Reading the interface of a minibinder for a DUF1428 protein

The starting design is a 94-residue minibinder that rests a helix and a pair of strands against a DUF1428 domain-containing protein from Rhodobacterales. All structures and binding outcomes here are computed predictions, and none has been tested at the bench.

Target: MDFIDCMLAPVDATRLDAYKDFAAKVDAAFIKHGALEVVDCLAEDVPDGEVTSLPKAVALKEGEVVGFAWIRWPSREVRDAAYEKVFSEDPSLNEFPFDGKRMIFGGFTPIVDLMAN

Starting binder: SEERAEALAEFALELFERAGYNLSDEEREEAAKVLREIFEEAIESASSSSSFLFINFQVEDGELYAYFYSSRGSEIFQSSLSFEELKELAEARN

Co-folded model of the target and the binder:
């Protein structure tokens, strides 16, 4: 059964190139180790919200933008094994180009999974 | 695993060195052993309580911060070790 990871992070607007370089490396490594699909994004049209919002969720500071990514895995087992290998093969990926304390992350089971042709 | 813990230990030492905190070759060898044991235990502990995904390292004012991220639970683990503490633990192993 497919498994989905989701990540949000606050990215300093002066460090977008470093973030893109990091994302390209780690996302390629996820694909190498069995991810079916990886999409990594920077905020373009994200509301500030009153009660809550994506910016509030990561305690976004002035001069930062929200980064959003998701990974599709073919199973929980493939995903767990991939994290073991990706971060041991290139340990420099353990240094994030953003404040890791404000990153939020979770794994999800799809309950509706539709694809346009 | 032992392989991941070894890679993390070497990288953590590189981060300290990049920040200007250097050890002699002998001190570095012992510090690497201390770090491997710490990371092995952390990885094993995280695996037993939740899915362990990755670690984020930061060095700030001579302290190494490791943030463990689990995708199964809402828990984010934080651990820290100062350069001074690392030296003390490495010396204690001699």
């Amino acid at each position: 059964m497919d498994f989905i990871d989701c990540m949000l992070a606050p990215v300093d607007a002066t460090r977008l190139d470093a973030y893109k370089d990091f994302a390209a490396k780690v996302d390629a490594a996820f694909i190498k180790h069995g991810a079916l699909e990886v999409v990594d994004c920077l905020a373009e049209d994200v509301p500030d919200g009153e009660v809550t919002s994506l910016p509030k969720a990561v305690a976004l500071k002035e001069g930062e933008v929200v980064g959003f990514a998701w990974i599709r895995w073919p199973s929980r087992e493939v995903r767990d094994a991939a994290y073991e290998k990706v971060f041991s093969e290139d340990p420099s990926l353990n240094e994030f180009p953003f404040d890791g304390k404000r990153m939020i992350f979770g794994g999800f089971t799809p309950i509706v999974d539709l694809m346009a042709n | 695993s032992e392989e991941r813990a070894e890679a993390l230990a070497e990288f953590a030492l590189e981060l300290f060195e990049r920040a200007g905190y250097n050890l002699s070759d002998e001190e570095r060898e012992e510090a690497a052993k201390v770090l491997r044991e710490i990371f092995e235990e952390a990885i094993e502990s995280a695996s037993s309580s939740s899915s362990f995904l990755f670690i984020n390292f930061q060095v700030e004012d001579g302290e190494l911060y490791a943030y463990f991220y689990s995708s199964r639970g809402s828990e984010i683990f934080q651990s820290s070790l100062s350069f001074e503490e690392l030296k003390e633990l490495a010396e204690a192993r001699n």

The binder's first helix lays Arg4, Ala7, Phe11 and Arg18 along the target from Glu84 to Glu95. On the binder's first strand, Phe54 sits among the target's Tyr83, Phe87, Phe96, Met103 and Phe105, while its second strand reaches the target's Gly100, Lys101 and Met103. Each candidate below makes swaps in the binder and is compared with the incumbent, the best design so far.

What happens with F52I and I55V together? Loop residue Phe52 only grazes the target's Tyr83, and strand residue Ile55 brushes its Asn94 and Phe96. The modelled interface improves, and both swaps are carried forward. Ile52 lies against the target's Arg79, Asp80 and Tyr83, while Val55 stays peripheral. The branched isoleucine may fit this helix surface better than a ring, but neither swap is tested alone.

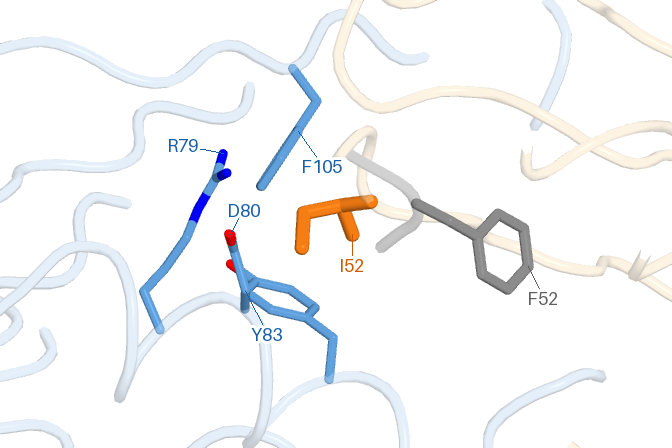
F52I beside the target's Arg79, Asp80, Tyr83 and Phe105, with the old side chain gray, the new one orange and target residues blue. The close-ups each come from a single predicted structure, whose polar contacts are dashed; some don't hold up in repeat predictions, and the text doesn't count them.

How does F57L fare? Phe57, on the first strand, touches the target's Asn94 and shares a backbone hydrogen bond with it. The swap is predicted to be advantageous and joins the incumbent. Leu57 keeps the backbone bond but gives up the other contact. The ring seems dispensable, though the contacts do not explain the gain.

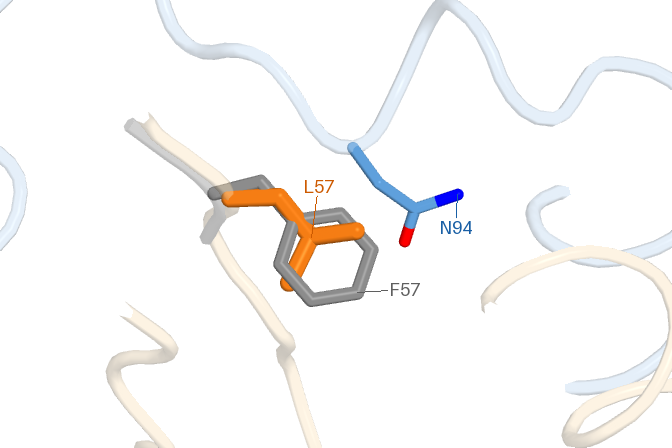
F57L next to the target's Asn94.

What about Y69S with I76E? Tyr69, on the second strand, rests on the target's Phe96 and Gly100, and loop residue Ile76 meets its Lys101. The pair is predicted to be tolerated, with no gain, so the incumbent stays. Neither new residue holds a lasting contact, even though glutamate could in principle pair with lysine. This edge probably contributes little.

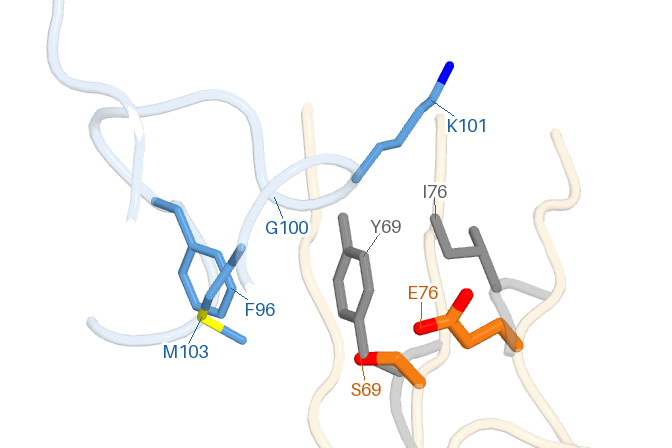
Y69S and I76E with the target's Phe96, Gly100, Lys101 and Met103.

Does lengthening an amide with N56Q matter? Asn56, on the first strand, leans on the target's Phe96 and hydrogen-bonds to its backbone. The modelled interface is about as good as before, and the swap is not kept. Gln56 still touches Phe96 but bonds to the target's backbone at Phe98 and Gly100, apparently an even trade.

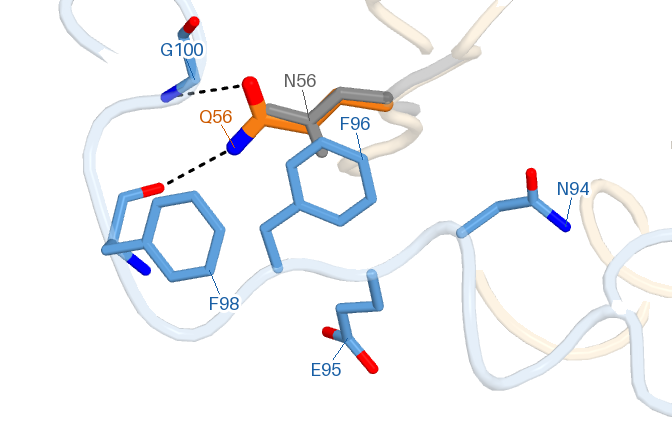
N56Q along the target's Asn94, Glu95, Phe96, Phe98 and Gly100.

What does the charge reversal R72E do? Arg72 sits in a binder loop with no persistent hold on the target. The modelled interface deteriorates. Glu72 finds no partner either, and the neighbouring Ser71 leaves the target's Phe105 as Tyr69 meets it. An indirect effect on the loop is possible, but the contacts give no clear cause.

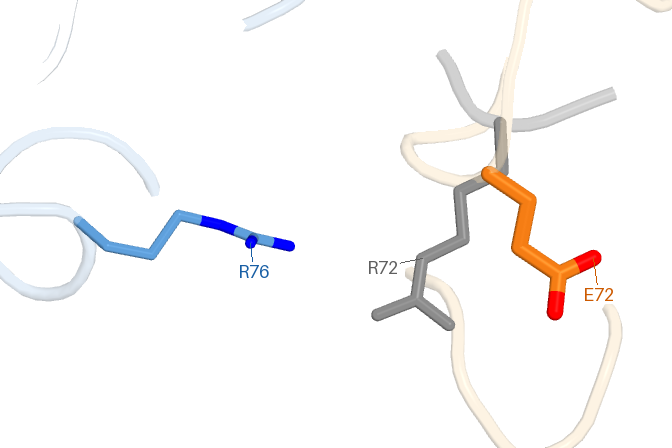
R72E near the target's Arg76.

How does the binder respond to I52M and Y69F? Ile52 now touches the target's Arg79, Tyr83 and Phe105, and Tyr69 its Phe96 and Gly100. The combination is predicted to be damaging. Met52 keeps those partners and adds the target's Asp5, while Phe69 lies against Gly100, Lys101 and Phe105. Methionine's flexibility could carry a cost, but the two effects cannot be separated.

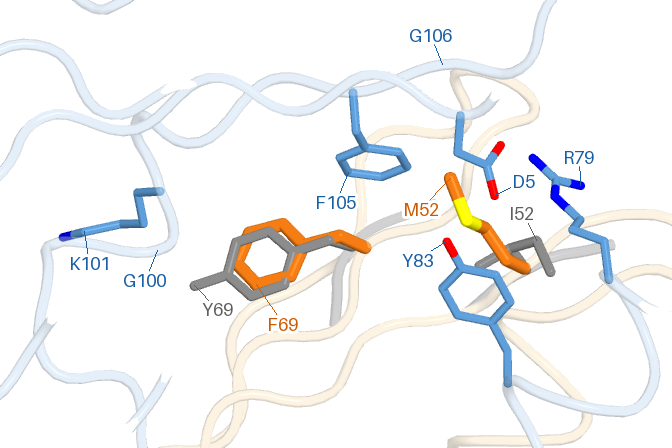
I52M and Y69F among the target's Asp5, Arg79, Tyr83, Gly100, Lys101 and Phe105.

What follows from L8F and F54Y? Leu8, in the first helix, contacts the target's Asn94, and Phe54 occupies the largely aromatic patch around Tyr83 and Phe87. The modelled interface deteriorates. Phe8 still meets Asn94, and Tyr54 keeps the patch and adds a hydrogen bond to Tyr83, but the binder's Ile52 loses Arg79 and Tyr83. Extra bulk at either site, or a hydroxyl in oily surroundings, may be responsible.

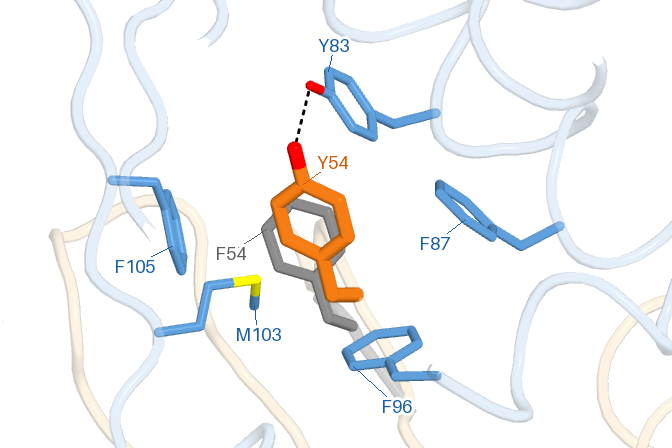
F54Y amid the target's Tyr83, Phe87, Phe96, Met103 and Phe105.

Where do L57Y and Y67N lead? Leu57 makes the backbone bond to the target's Asn94, and Tyr67, on the second strand, lies against its Lys101. This candidate is predicted to be severely damaging. Tyr57 keeps the bond and adds contact with Asn94, but Asn67 scarcely reaches Lys101, and the binder's Asn56 loses its bond to Phe96. Both swaps could contribute, since leucine has already outdone a ring at 57, and asparagine is generally a poorer strand former than tyrosine.

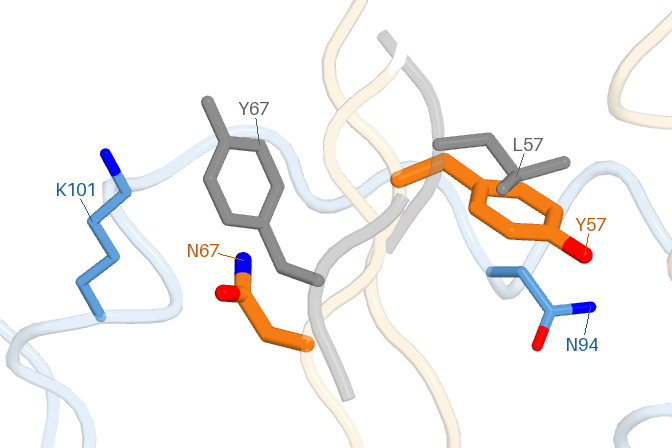
L57Y and Y67N with the target's Asn94 and Lys101.

What is the effect of R4H with F54G? Arg4, early in the first helix, touches the target's Glu84, and Phe54 fills the aromatic patch. The modelled interface deteriorates sharply. His4 contacts Glu84 and Ser88, while Gly54 retains only a faint touch on Phe87. The binder's Leu53 takes over Ile52's partners, suggesting that the loop rearranges. Emptying the patch is the likelier cause, although R4H is not isolated.

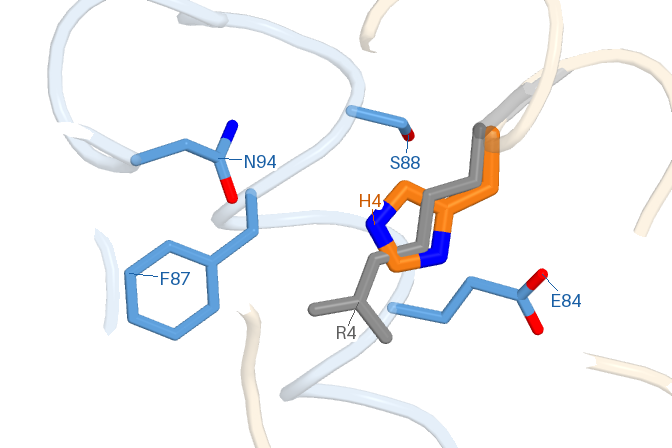
R4H beside the target's Glu84, Phe87, Ser88 and Asn94.

Does a little more bulk, V55L, make a difference? Val55 only skims the target's Asn94 and Phe96. The swap is predicted to be damaging. Leu55 is just as marginal, and the binder's Ile52 loses the target's Phe105. Direct contacts explain little here, but valine's branching close to the backbone may support the strand better.

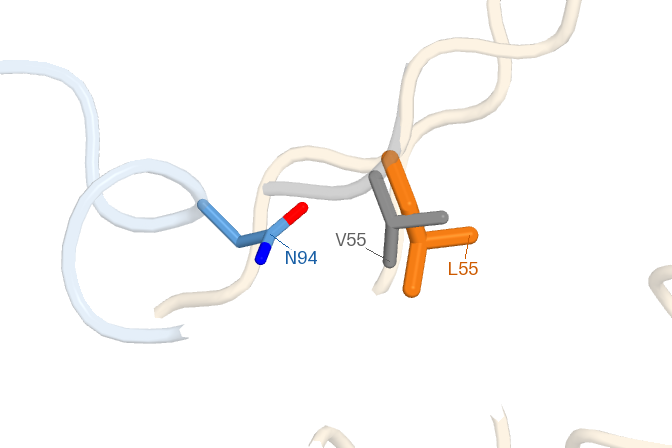
V55L near the target's Asn94.

What happens with F54N alone? Phe54 spans the target's Tyr83, Phe87, Phe96, Met103 and Phe105. The modelled interface deteriorates greatly. Asn54 makes only glancing contact with Tyr83, Phe87 and Phe105. This single swap shows the position's weight in the predictions: a short polar amide presumably cannot cover the hydrophobic surface that a phenyl ring buries.

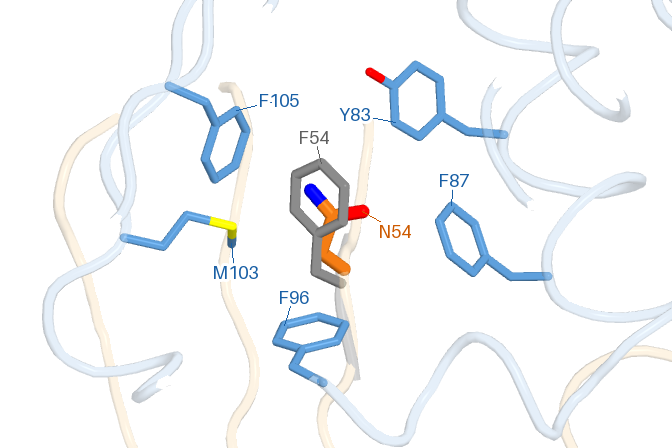
F54N facing the target's Tyr83, Phe87, Phe96, Met103 and Phe105.

How does the loop take S51P? The binder's Ser51 hydrogen-bonds to the target's Arg76. The change is predicted to be damaging. Pro51 has no stable partner, and the adjacent Ile52 comes away from the target's Arg79 and Tyr83. Proline removes the hydroxyl and restricts the backbone, either of which could unsettle the loop.

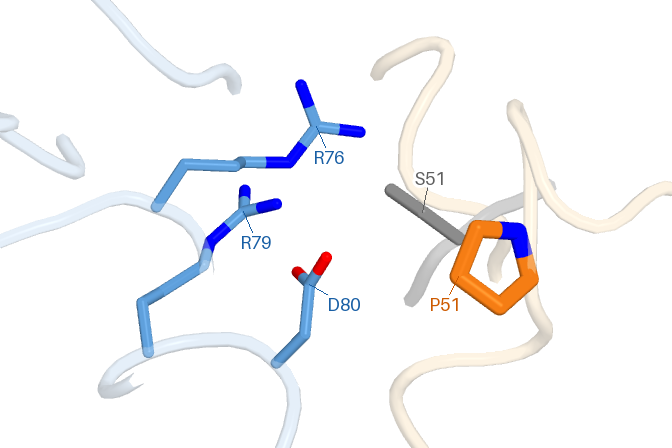
S51P beside the target's Arg76, Arg79 and Asp80.

What comes of R4W? Arg4 rests against the target's Glu84, though their salt bridge from the starting design is absent in the incumbent. The modelled interface improves, and this candidate becomes the incumbent. Trp4 keeps Glu84, extends over Phe87 and Ser88, and hydrogen-bonds to Asn94. Its broad ring with a hydrogen-bond donor seems well suited to this partly oily, partly polar surface.

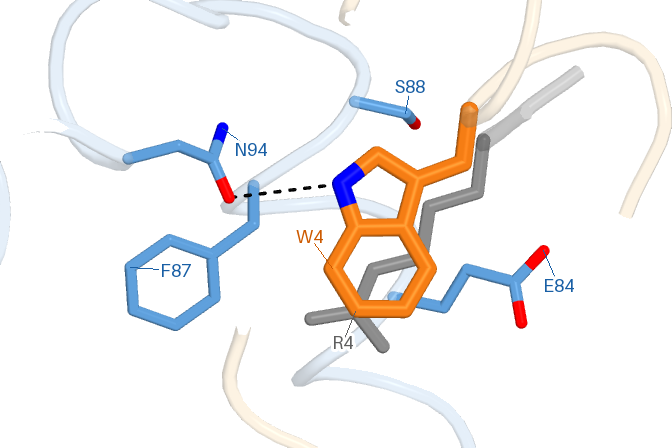
R4W against the target's Glu84, Phe87, Ser88 and Asn94.

What if N56Q is combined with Y69W? Asn56 touches and bonds to the target's Phe96, while Tyr69 meets Phe96, Gly100 and Lys101. The pair is predicted to be tolerated without benefit, leaving the incumbent in place. Gln56 bonds to the target's backbone at Phe96, Phe98 and Gly100, and Trp69 trades Lys101 for Met103. The binder's Trp4 loses its bond to Asn94, which may offset any gain.

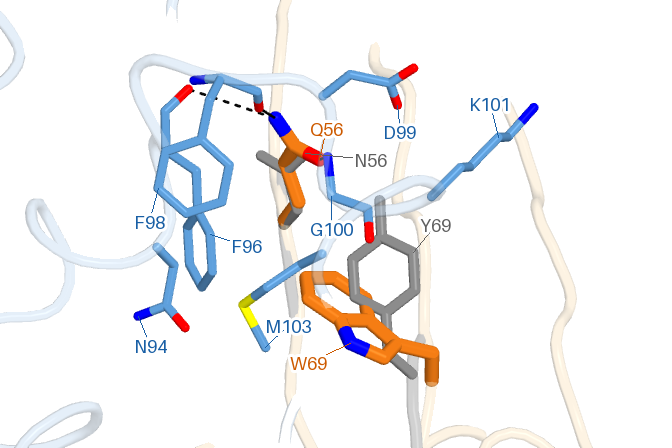
N56Q and Y69W with the target's Phe96, Phe98, Gly100, Lys101 and Met103.

How much does L8M change? Leu8 sits one helical turn from Trp4 and touches the target's Asn94. The swap is predicted to be highly damaging. Met8 adds the target's Pro91, but the binder's Ala7 loses that residue, and Trp4 loses both Phe87 and its bond to Asn94. Leucine's compact shape may be what lets its neighbours settle, which would also fit the earlier result involving Phe8.

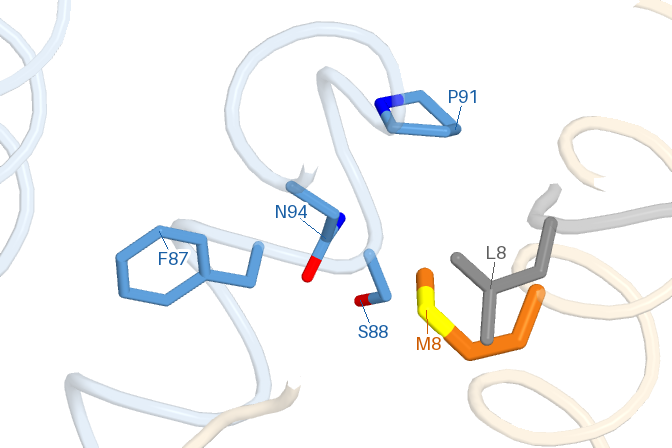
L8M among the target's Phe87, Ser88, Pro91 and Asn94.

What do F11H and Y69W do together? Phe11, in the first helix, covers the target's Pro91, Ser92 and Glu95, and Tyr69 contacts Phe96, Gly100 and Lys101. The modelled interface deteriorates steeply. The binder shifts its pose, leaving His11 with only Glu95 and moving Trp69 to Met103 and Phe105. Since Trp69 was tolerated alongside Gln56, suspicion falls on His11 or on the combination.

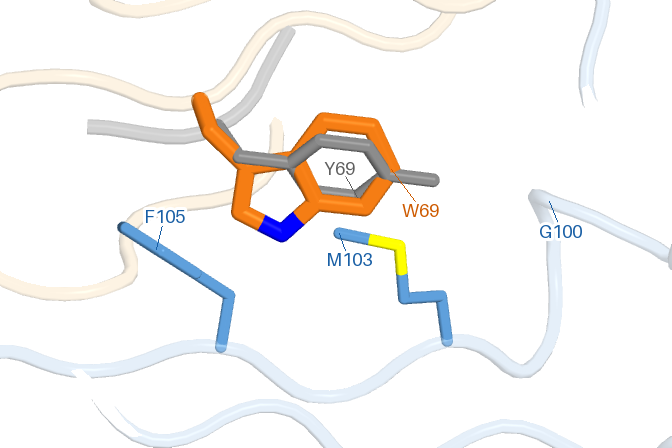
Y69W near the target's Gly100, Met103 and Phe105, with the old binder laid onto the new pose.

What does adding a charge with L15R bring? Leu15, further along the same helix, hardly reaches the target's Glu95. The swap is predicted to be very damaging. Arg15 forms a salt bridge with Glu95, but the binder's Arg18 loses its own, and Trp4 and Ala7 also give up contacts. The new arginine seems merely to replace an existing partner, while removing a leucine that may stabilize the helix.

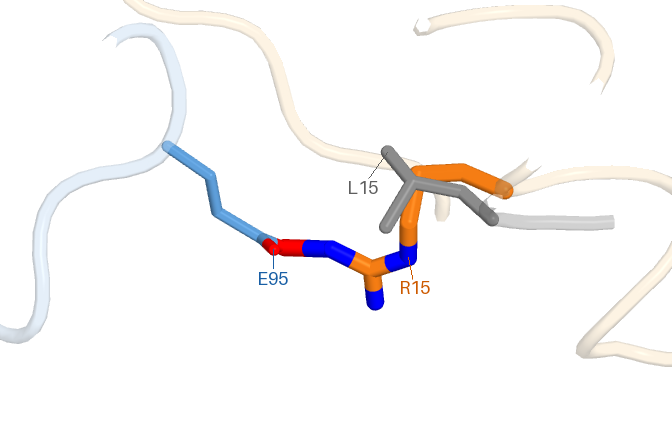
L15R next to the target's Glu95.

And how does F11H fare by itself? Phe11 lies across the target's Pro91, Ser92 and Glu95. The modelled interface deteriorates, though less than with Y69W included. His11 keeps those partners and adds a hydrogen bond to Glu95, while the binder's Ile52 loses its hold on the target. The new bond apparently cannot make up for a larger, less polar ring against proline.

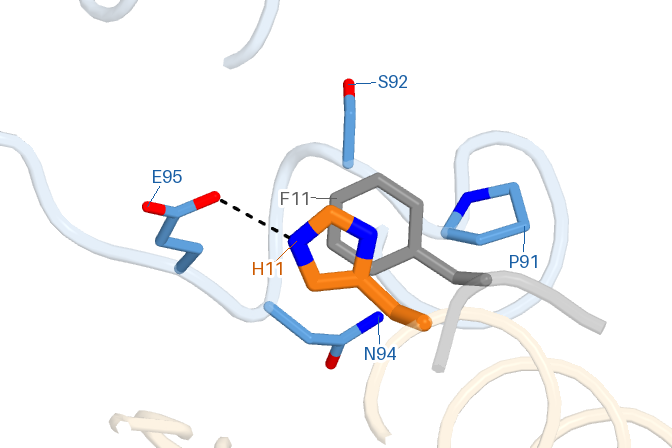
F11H beside the target's Pro91, Ser92, Asn94 and Glu95.

The best design overall carries R4W, F52I, I55V and F57L. Its interface is confidently modelled and predicted to be far better than the starting one.

Final binder: SEEWAEALAEFALELFERAGYNLSDEEREEAAKVLREIFEEAIESASSSSSILFVNLQVEDGELYAYFYSSRGSEIFQSSLSFEELKELAEARN

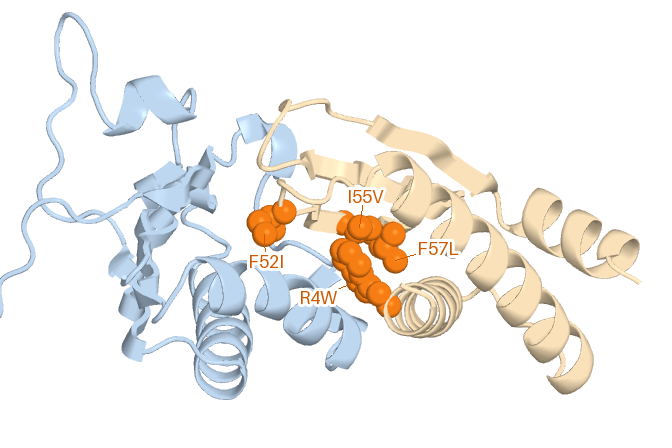
The final complex, with the target pale blue, the binder pale orange and the side chains that differ from the start as orange spheres.

For this target, the predictions favor phenylalanine at binder position 54, against the target's Tyr83, Phe87, Met103 and Phe105. On the binder's helix they favor Trp4 reaching Phe87 and Asn94, Leu8 beside it, Phe11 over Pro91, and an uncharged Leu15, with Arg18 left to pair with Glu95. On the strand they favor Val55, and Leu57 with its backbone bond to Asn94. The preceding loop does well with Ser51 and Ile52, although isoleucine's benefit is seen only together with Val55. Position 56 accepts either amide, and positions 69 and 76 look more permissive, on evidence from paired swaps.

The predictions argue against small or polar residues at 54, methionine at 8, histidine at 11, arginine at 15, proline at 51, leucine at 55, glutamate at 72, and the pairing of Tyr57 with Asn67. They also give little reward for an added hydrogen bond or salt bridge when the surrounding packing suffers.